A nanobody on a bacterial carrier domain, step by step

Let's begin on the surface that the binder covers. It is a patch of helix ends and loops on a small carrier domain from Rhodobacterales, and it has two characters. Part of it is greasy, built from leucine, methionine and an exposed phenylalanine. Around that lie several aspartates, so much of the rim is negatively charged. Carrier domains like this one typically hold their chemical cargo on a flexible arm attached to a conserved serine.

The binder is a nanobody, a single antibody domain that reaches its target mainly through three loops, CDR1, CDR2 and CDR3. Nothing here is measured: the structures are predicted, and every change in binding is a computer model's verdict on a predicted interface.

Target sequence: MSFHFDTIRTDVAQALFMAPDDIGMEDNLGDLGLDSMRIMTLVLGWQDKGLTANFLSFAEDQTLAAWKAAFDAQQTNDA
Starting nanobody: QVQLQQSGGGLVQAGGSLRLSCAASGRTFAILRVGWFRQAPGKEREFVGGIARRIGRTTYADSVRGRFTISRDDAKATVYLQMNSLKPEDTAVYYCATLLDRALIGIDGDAVIWGQGTQVTVSS

Modelled complex:
Amino acid sequence: MSFHFDTIRTDVAQALFMAPDDIGMEDNLGDLGLDSMRIMTLVLGWQDKGLTANFLSFAEDQTLAAWKAAFDAQQTNDA
Amino acid sequence: QVQLQQSGGGLVQAGGSLRLSCAASGRTFAILRVGWFRQAPGKEREFVGGIARRIGRTTYADSVRGRFTISRDDAKATVYLQMNSLKPEDTAVYYCATLLDRALIGIDGDAVIWGQGTQVTVSS
């Protein structure tokens, strides 16, 4: 029901055929196989669930650490 | 352009072992990762484990970690799921799937190809 960063981690893991805990926060997700078209599809789905950050926030630095920073920033701006 | 043929499976008593195979044919150089999934009746499909084709690094769901092992035979383009210490709750249809490199198959190609599934039944 609620949209949390764990949803992002789980969705990425499913897309990469990995367990969520096996993705390192600094791993390059593109090197693991998460291409830009897949990222766009995921971001659109997350925006449908309440994500307000745009696609560029996820395209520039493709690590879970960067994506968590973007996710956390949009939550502090939700008023 | 990639086809998957699964084999193995069947009926086994609790505590037993089975090995499933997932043989790829066609443009197998495009395979980035191979994953194993399972679906029990009335439940959603769940991830079991996976292997990166080029480096052989494996990952496993917590429910099977330590009991299941994924390996590969590059000469046969085949990935195996060795299932040990089987429990009745491991009963499911098991699927292998490949994640393909879109740079090698093109923008319009399907990035994921699924095997046909094989039944594993673990009796108590």

Residues are numbered straight along each chain, not by an antibody scheme. In the starting design, the binder's Phe37, Phe47, Ala97 and Leu99 all meet the target's Phe17, while its Arg65 forms a salt bridge with the target's Asp22. At each step, substitutions are made in the incumbent, the best design so far. Try to guess each outcome before you read on.

Step 1. Two substitutions come together: p.Gly50Asn in CDR2 and p.Leu99Phe in CDR3. Gly50 only grazes the target's Phe17, while Leu99 rests against the target's Leu16 and Phe17. The pair is predicted to weaken binding, so the incumbent stays. The model cannot place either new side chain with confidence, which leaves no new contacts to read. Phe is bulkier than Leu and may be hard to fit here, but Asn50 could equally be at fault.

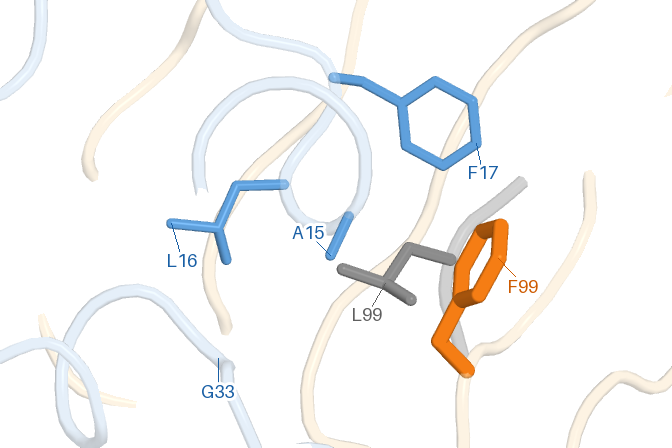
Close-up of p.Leu99Phe in the binder, old side chain gray and new one orange, with the target's Ala15, Leu16, Phe17 and Gly33 in blue. These views use one predicted model apiece and draw its polar contacts as dashes; the text counts only contacts that most of the models share.

Step 2. The substitutions are p.Leu32Ile in CDR1 and p.Leu99Asp in CDR3. The binder's Leu32 sits against the target's Gly33, and Leu99 again covers the target's Leu16 and Phe17. By the score, this variant is inferior to the incumbent, which is kept. Neither replacement settles into a reliable position. A likely factor is that Asp99 brings a negative charge to greasy neighbors, though the effect of Ile32 cannot be separated out.

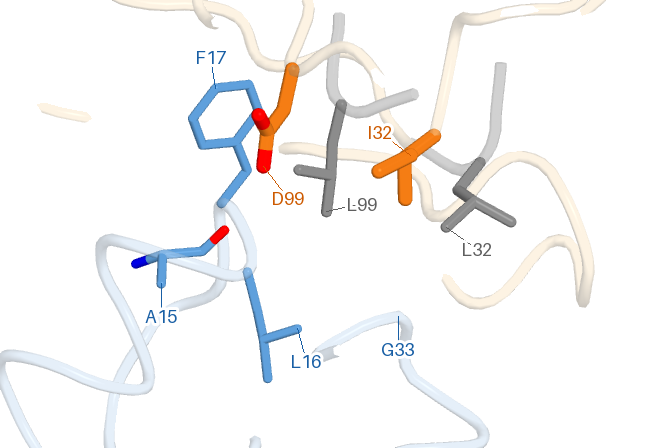
Close-up of p.Leu99Asp and p.Leu32Ile in the binder, with the target's Ala15, Leu16, Phe17 and Gly33.

Step 3. Here there is one substitution, p.Gly35Phe, in CDR1. Gly35 has no side chain and makes only a marginal contact with the target's Phe17. Predicted binding is reduced, and the incumbent holds its place. The model offers no trustworthy placement for Phe35. The probable reason is size: a large ring replaces a residue that has no side chain at all.

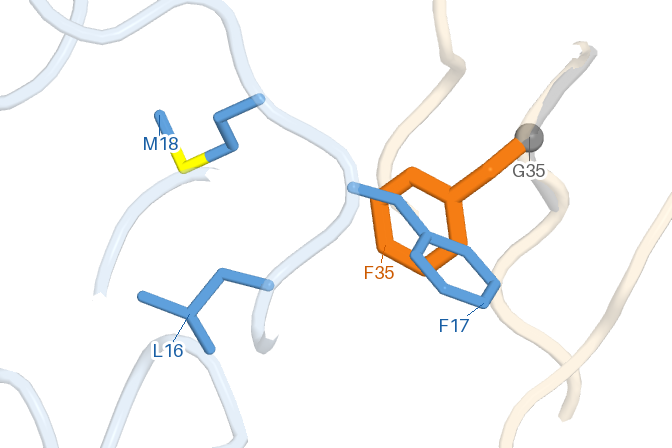
Close-up of p.Gly35Phe, laid onto the earlier design's pose, with the target's Leu16, Phe17 and Met18.

Step 4. Two CDR2 substitutions arrive together, p.Arg57Lys and p.Thr59Ser. Arg57 just brushes the target's Asp22. Thr59 does much more: it touches the target's Met18 and Asp22, and hydrogen-bonds to Asp22 and to the backbone of Ala19. This variant scores above the incumbent and replaces it. Lys57 now forms a salt bridge with the target's Asp27, hydrogen-bonds to the backbone of Asp22 and lies against Leu32 of the target. Ser59 keeps every contact that Thr59 had. Elsewhere, the binder's Leu32 gains the target's Asp35, and the binder's Arg33 gains contact with the target's Leu32, including a hydrogen bond to its backbone. The new pairing of opposite charges plausibly helps, but the two substitutions are not tested apart.

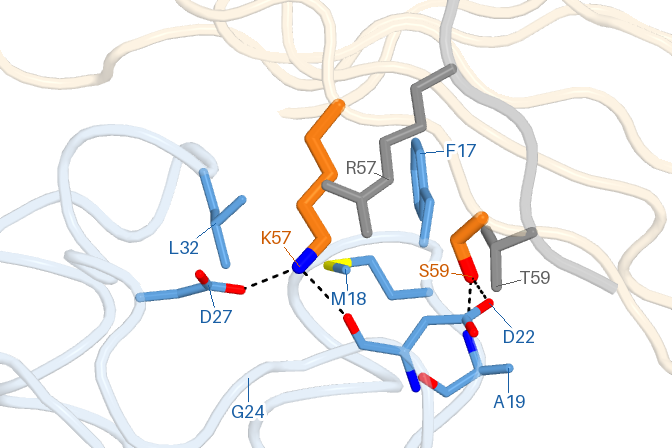
Close-up of p.Thr59Ser and p.Arg57Lys in the binder, with the target's Phe17, Met18, Ala19, Asp22, Gly24, Asp27 and Leu32.

Step 5. Now p.Arg33Val in CDR1 joins p.Ile107Phe in CDR3. Arg33 is busy: it hydrogen-bonds to the backbone of the target's Leu16, Phe17 and Leu32, and its side chain also lies along Leu16, Met18 and Leu32. Ile107 touches the target's Met37. The double variant is predicted to strengthen binding and becomes the incumbent. Val33 now meets the target's Phe17, Phe107 stays on Met37, and the binder's Lys57 adds Met18, while the binder's Leu32 loses Asp35. On paper, contacts are lost, so the list does not explain the gain. Perhaps a nonpolar residue simply suits this greasy spot better than a charged one.

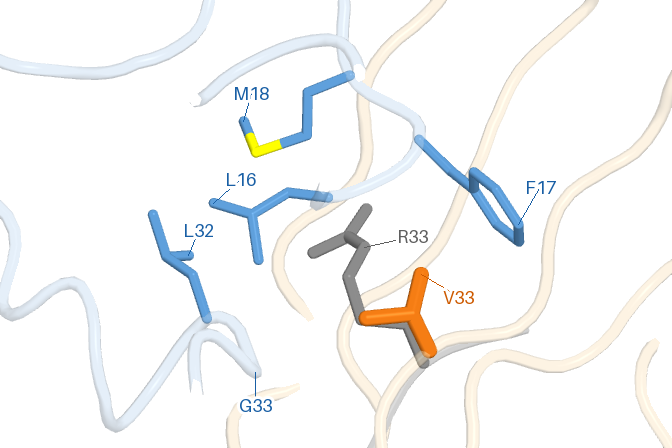
Close-up of p.Arg33Val in the binder, with the target's Leu16, Phe17, Met18, Leu32 and Gly33.

Step 6. A single substitution, p.Leu99Ala, returns us to CDR3. In the incumbent, Leu99 touches the target's Phe17 and Arg38. The smaller residue is superior by the score, and the design carrying it is the new incumbent. Ala99 keeps Phe17 but gives up Arg38. Meanwhile, the binder's Leu32 regains the target's Asp35 and Val33 adds Leu16, although a hydrogen bond from the backbone of the binder's Arg102 to Asp35 disappears. A smaller side chain may let its neighbors sit closer to the target.

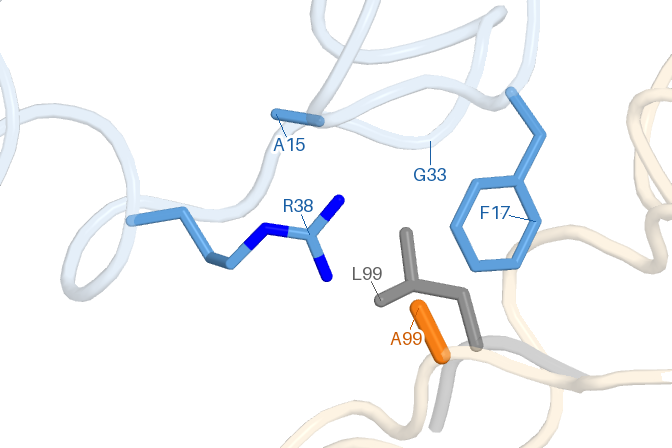
Close-up of p.Leu99Ala in the binder, with the target's Ala15, Phe17, Gly33 and Arg38.

Step 7. Two neighbors in CDR1 change, p.Leu32Ile and p.Val33Phe. The binder's Leu32 contacts the target's Gly33 and Asp35; Val33 contacts Leu16 and Phe17. Predicted binding falls sharply, and the incumbent remains. Neither new side chain has a dependable position. The bulk of Phe33 is one possible cause, with the share of Ile32 unknown.

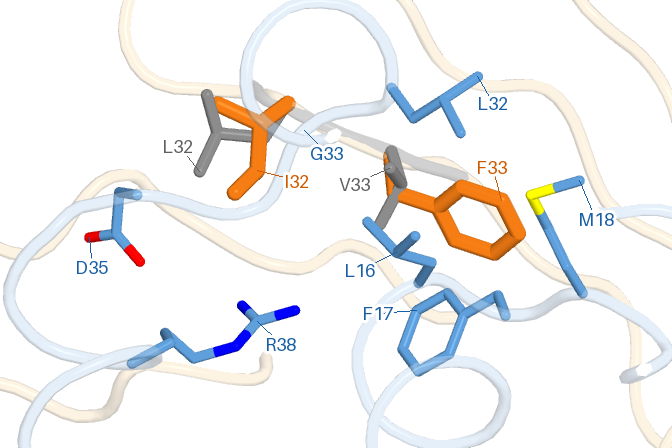
Close-up of p.Val33Phe and p.Leu32Ile, laid onto the earlier design's pose, with the target's Leu16, Phe17, Met18, Leu32, Gly33, Asp35 and Arg38.

Step 8. The substitutions are p.Phe29Asp in CDR1 and p.Arg102Ile in CDR3. Phe29 has no lasting contact with the target, whereas Arg102 lies against the target's Met37. Predicted binding is essentially unchanged, so the incumbent is not replaced. Asp29 still touches nothing consistently, and Ile102 merely skims Asp35. The backbone of the binder's Ala111 picks up a hydrogen bond to the target's Arg38. It seems that little depends on the Arg102 side chain in this design.

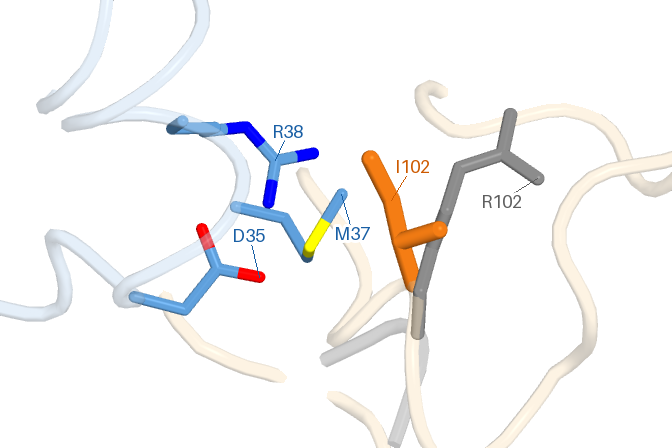
Close-up of p.Arg102Ile in the binder, with the target's Asp35, Met37 and Arg38.

Step 9. In CDR3, p.Arg102Ile comes with p.Ile105Thr. Arg102 again starts on the target's Met37, and Ile105 has no stable partner on the target. The variant scores level with the incumbent, which stays. Neither Ile102 nor Thr105 makes a lasting contact. The contact between Arg102 and Met37 therefore looks dispensable, at least in this company.

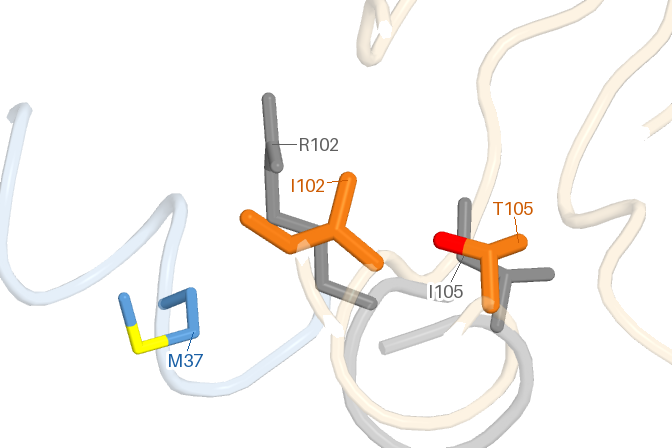
Close-up of p.Arg102Ile and p.Ile105Thr in the binder, with the target's Met37.

Step 10. Next come p.Val33Ile in CDR1 and p.Leu100Tyr in CDR3. Val33 touches the target's Leu16 and Phe17; Leu100 has no steady contact with the target. Together they are expected to reduce affinity, and the incumbent carries on. Yet Ile33 holds the same two target residues, and Tyr100 remains without a steady partner. The contacts do not account for this result, and we cannot say which substitution is responsible.

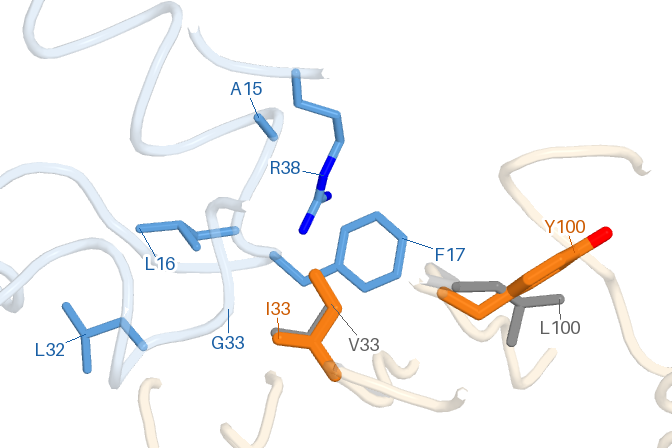
Close-up of p.Val33Ile and p.Leu100Tyr in the binder, with the target's Ala15, Leu16, Phe17, Leu32, Gly33 and Arg38.

Step 11. This step pairs p.Gly35Pro in CDR1 with p.Ala99Glu in CDR3. Gly35 barely reaches the target's Phe17, which Ala99 touches properly. The variant scores far below the incumbent and is dropped. Both Pro35 and Glu99 do contact Phe17, but three other binder residues lose ground: Leu32 leaves Asp35, Val33 leaves Leu16, and Phe47 leaves Ala19. Glu99 puts a negative charge on a greasy spot, which may contribute.

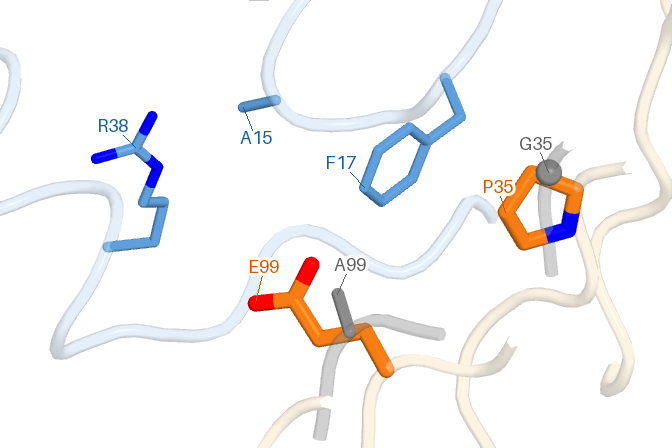
Close-up of p.Ala99Glu and p.Gly35Pro in the binder, with the target's Ala15, Phe17 and Arg38.

Step 12. In CDR2 we have p.Ala52Val and p.Ser59Thr, the second restoring the starting residue. Ala52 rests on the target's Leu32. Ser59 touches Met18 and Asp22, with hydrogen bonds to Asp22 and to the backbone of Ala19. The pair is predicted to weaken binding by a large margin, so the incumbent survives. Neither residue can be placed confidently. Both replacements are slightly larger, and the added bulk may matter, but this step cannot say where.

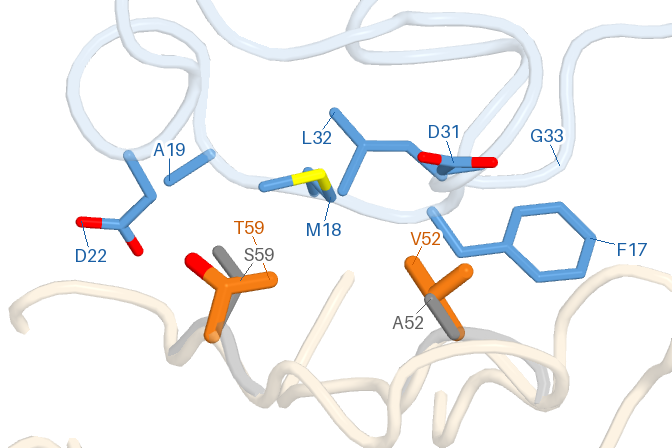
Close-up of p.Ser59Thr and p.Ala52Val, laid onto the earlier design's pose, with the target's Phe17, Met18, Ala19, Asp22, Asp31, Leu32 and Gly33.

Step 13. Here p.Ser59Thr stands alone. Ser59 begins with the contacts just described, to the target's Met18, Ala19 and Asp22. By the score, the variant is far inferior, and the incumbent is retained. Thr59 has no reliable pose. Remember that Thr59 made these same contacts in the starting design, so the contacts do not explain the drop; the altered surroundings may make the position less tolerant.

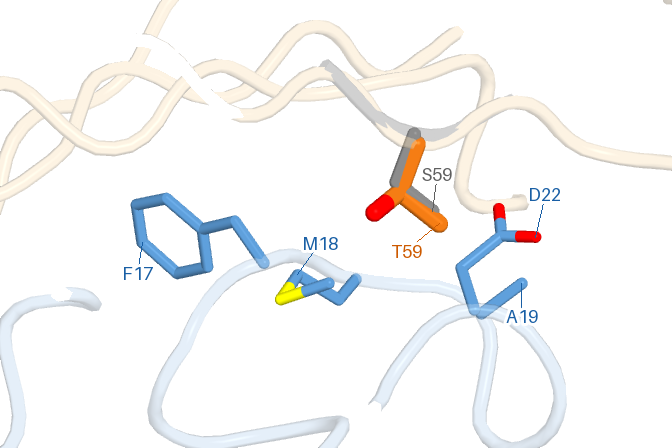
Close-up of p.Ser59Thr, laid onto the earlier design's pose, with the target's Phe17, Met18, Ala19 and Asp22.

Step 14. CDR1 changes at two adjacent positions, p.Leu32Val and p.Val33Pro. The binder's Leu32 holds the target's Gly33 and Asp35, and Val33 holds Leu16 and Phe17. Predicted binding is greatly reduced, leaving the incumbent in place. Pro33 keeps both of its partners, but Val32 has no steady contact, and the binder's Ala97 comes away from Phe17. Val is shorter than Leu and may not reach, though Pro33 could also be to blame.

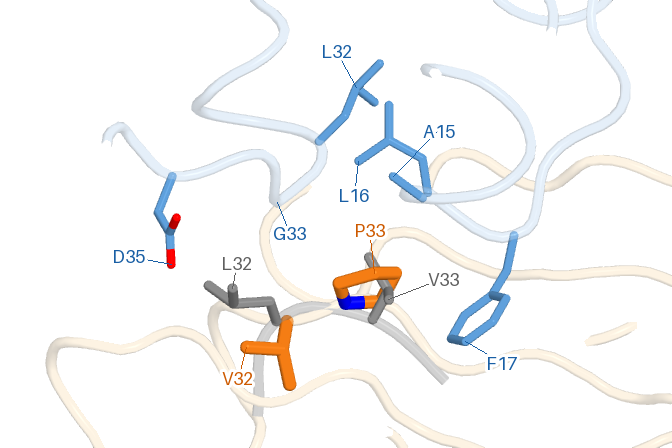
Close-up of p.Val33Pro and p.Leu32Val in the binder, with the target's Ala15, Leu16, Phe17, Leu32, Gly33 and Asp35.

Step 15. The substitutions are p.Val34Asp in CDR1 and p.Ile55Thr in CDR2. Val34 has a marginal contact with the target's Phe17, while Ile55 lies against Asp31 and Leu32. Affinity is expected to fall steeply, and the incumbent is unchanged. The model is unsure where either new residue goes. Both substitutions swap a nonpolar side chain for a polar one, a plausible cost that cannot be divided between them.

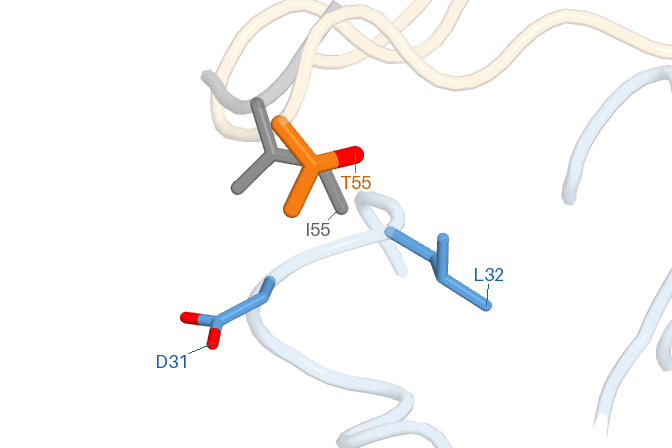
Close-up of p.Ile55Thr, laid onto the earlier design's pose, with the target's Asp31 and Leu32.

Step 16. Now p.Ala52Ser accompanies p.Ser59Thr in CDR2. Ala52 sits on the target's Leu32, and Ser59 makes its usual contacts with Met18, Ala19 and Asp22. This variant too scores far below the incumbent, which stands. No confident placement emerges for either residue. Since p.Ser59Thr alone gives a similarly large loss, it may account for this one, and the effect of Ser52 stays unknown.

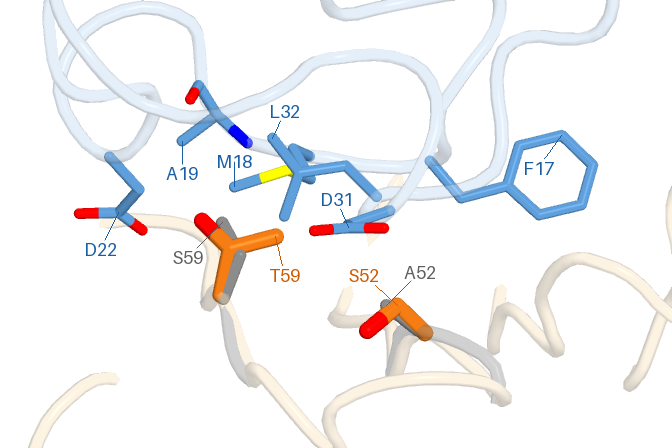
Close-up of p.Ser59Thr and p.Ala52Ser, laid onto the earlier design's pose, with the target's Phe17, Met18, Ala19, Asp22, Asp31 and Leu32.

Step 17. Two more CDR2 substitutions, p.Gly50Leu and p.Ala52Asp, are made together. Gly50 grazes the target's Phe17, and Ala52 touches Leu32. The model predicts much weaker binding, and the incumbent keeps its title. Neither Leu50 nor Asp52 finds a dependable pose. Asp52 would set a negative charge beside a greasy leucine, which may hurt, but the bulk of Leu50 is an equally open explanation.

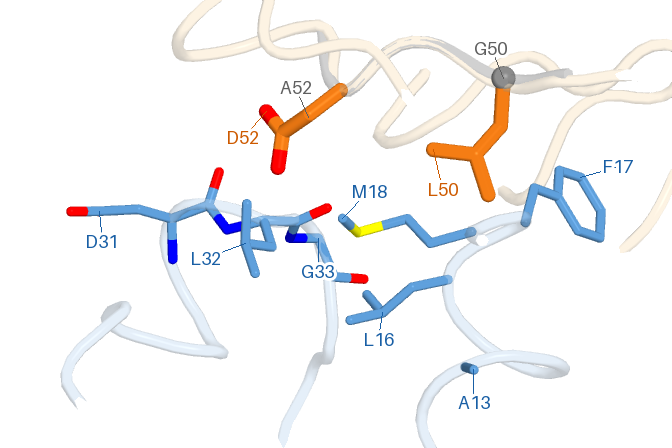
Close-up of p.Gly50Leu and p.Ala52Asp, laid onto the earlier design's pose, with the target's Ala13, Leu16, Phe17, Met18, Asp31, Leu32 and Gly33.

That was the last step, so the design from step 6 is the overall best. It differs from the start by p.Arg33Val, p.Arg57Lys, p.Thr59Ser, p.Leu99Ala and p.Ile107Phe, and is predicted to bind far more strongly. The model is moderately confident in its interface.

Final nanobody: QVQLQQSGGGLVQAGGSLRLSCAASGRTFAILVVGWFRQAPGKEREFVGGIARRIGKTSYADSVRGRFTISRDDAKATVYLQMNSLKPEDTAVYYCATALDRALIGFDGDAVIWGQGTQVTVSS

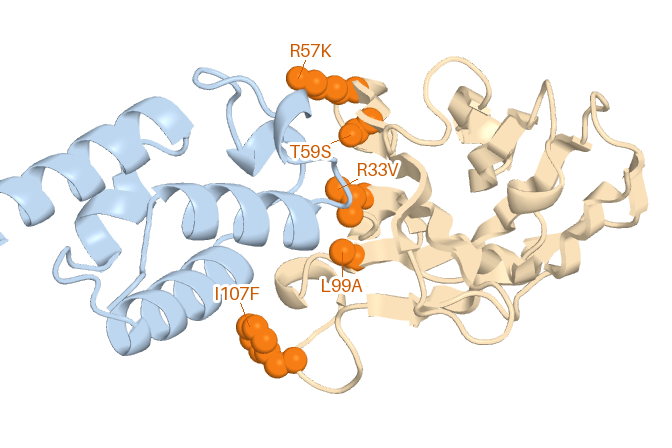
The whole final complex, target pale blue and binder pale orange, with the side chains that differ from the start shown as orange spheres.

So what does this target want from a binder? Around its Phe17, the predictions favor compact, nonpolar side chains. At binder position 99, Ala beats Leu in a clean test, while Phe, Asp and Glu all sit in losing pairs. At position 33, Val belongs to a winning pair, and Ile, Phe and Pro to losing ones. Position 35 is best left as Gly: Phe alone does harm, and Pro fares badly in company.

Near the target's aspartates, the predictions favor small polar or positively charged residues. Lys57 reaches Asp27, Arg54 pairs with Asp31, and Arg65 pairs with Asp22, although neither arginine was varied. Ser59 serves Asp22 and Ala19, and in the final setting even Thr is costly there.

Leu32 of the binder, against Gly33 and Asp35, looks worth keeping, since Ile and Val appear only in losing pairs. The same caution applies to Gly50, Ala52, Val34 and Ile55. Phe107 on Met37 came in with a winning pair, so its own value is unproven. Position 102 appears free to change.

What should you avoid? Above all, bulk where the binder has Gly, and negative charge against the greasy patch. And do not simply count contacts: step 5 lost several and was still predicted to improve, while step 10 kept its contacts and was predicted to do worse.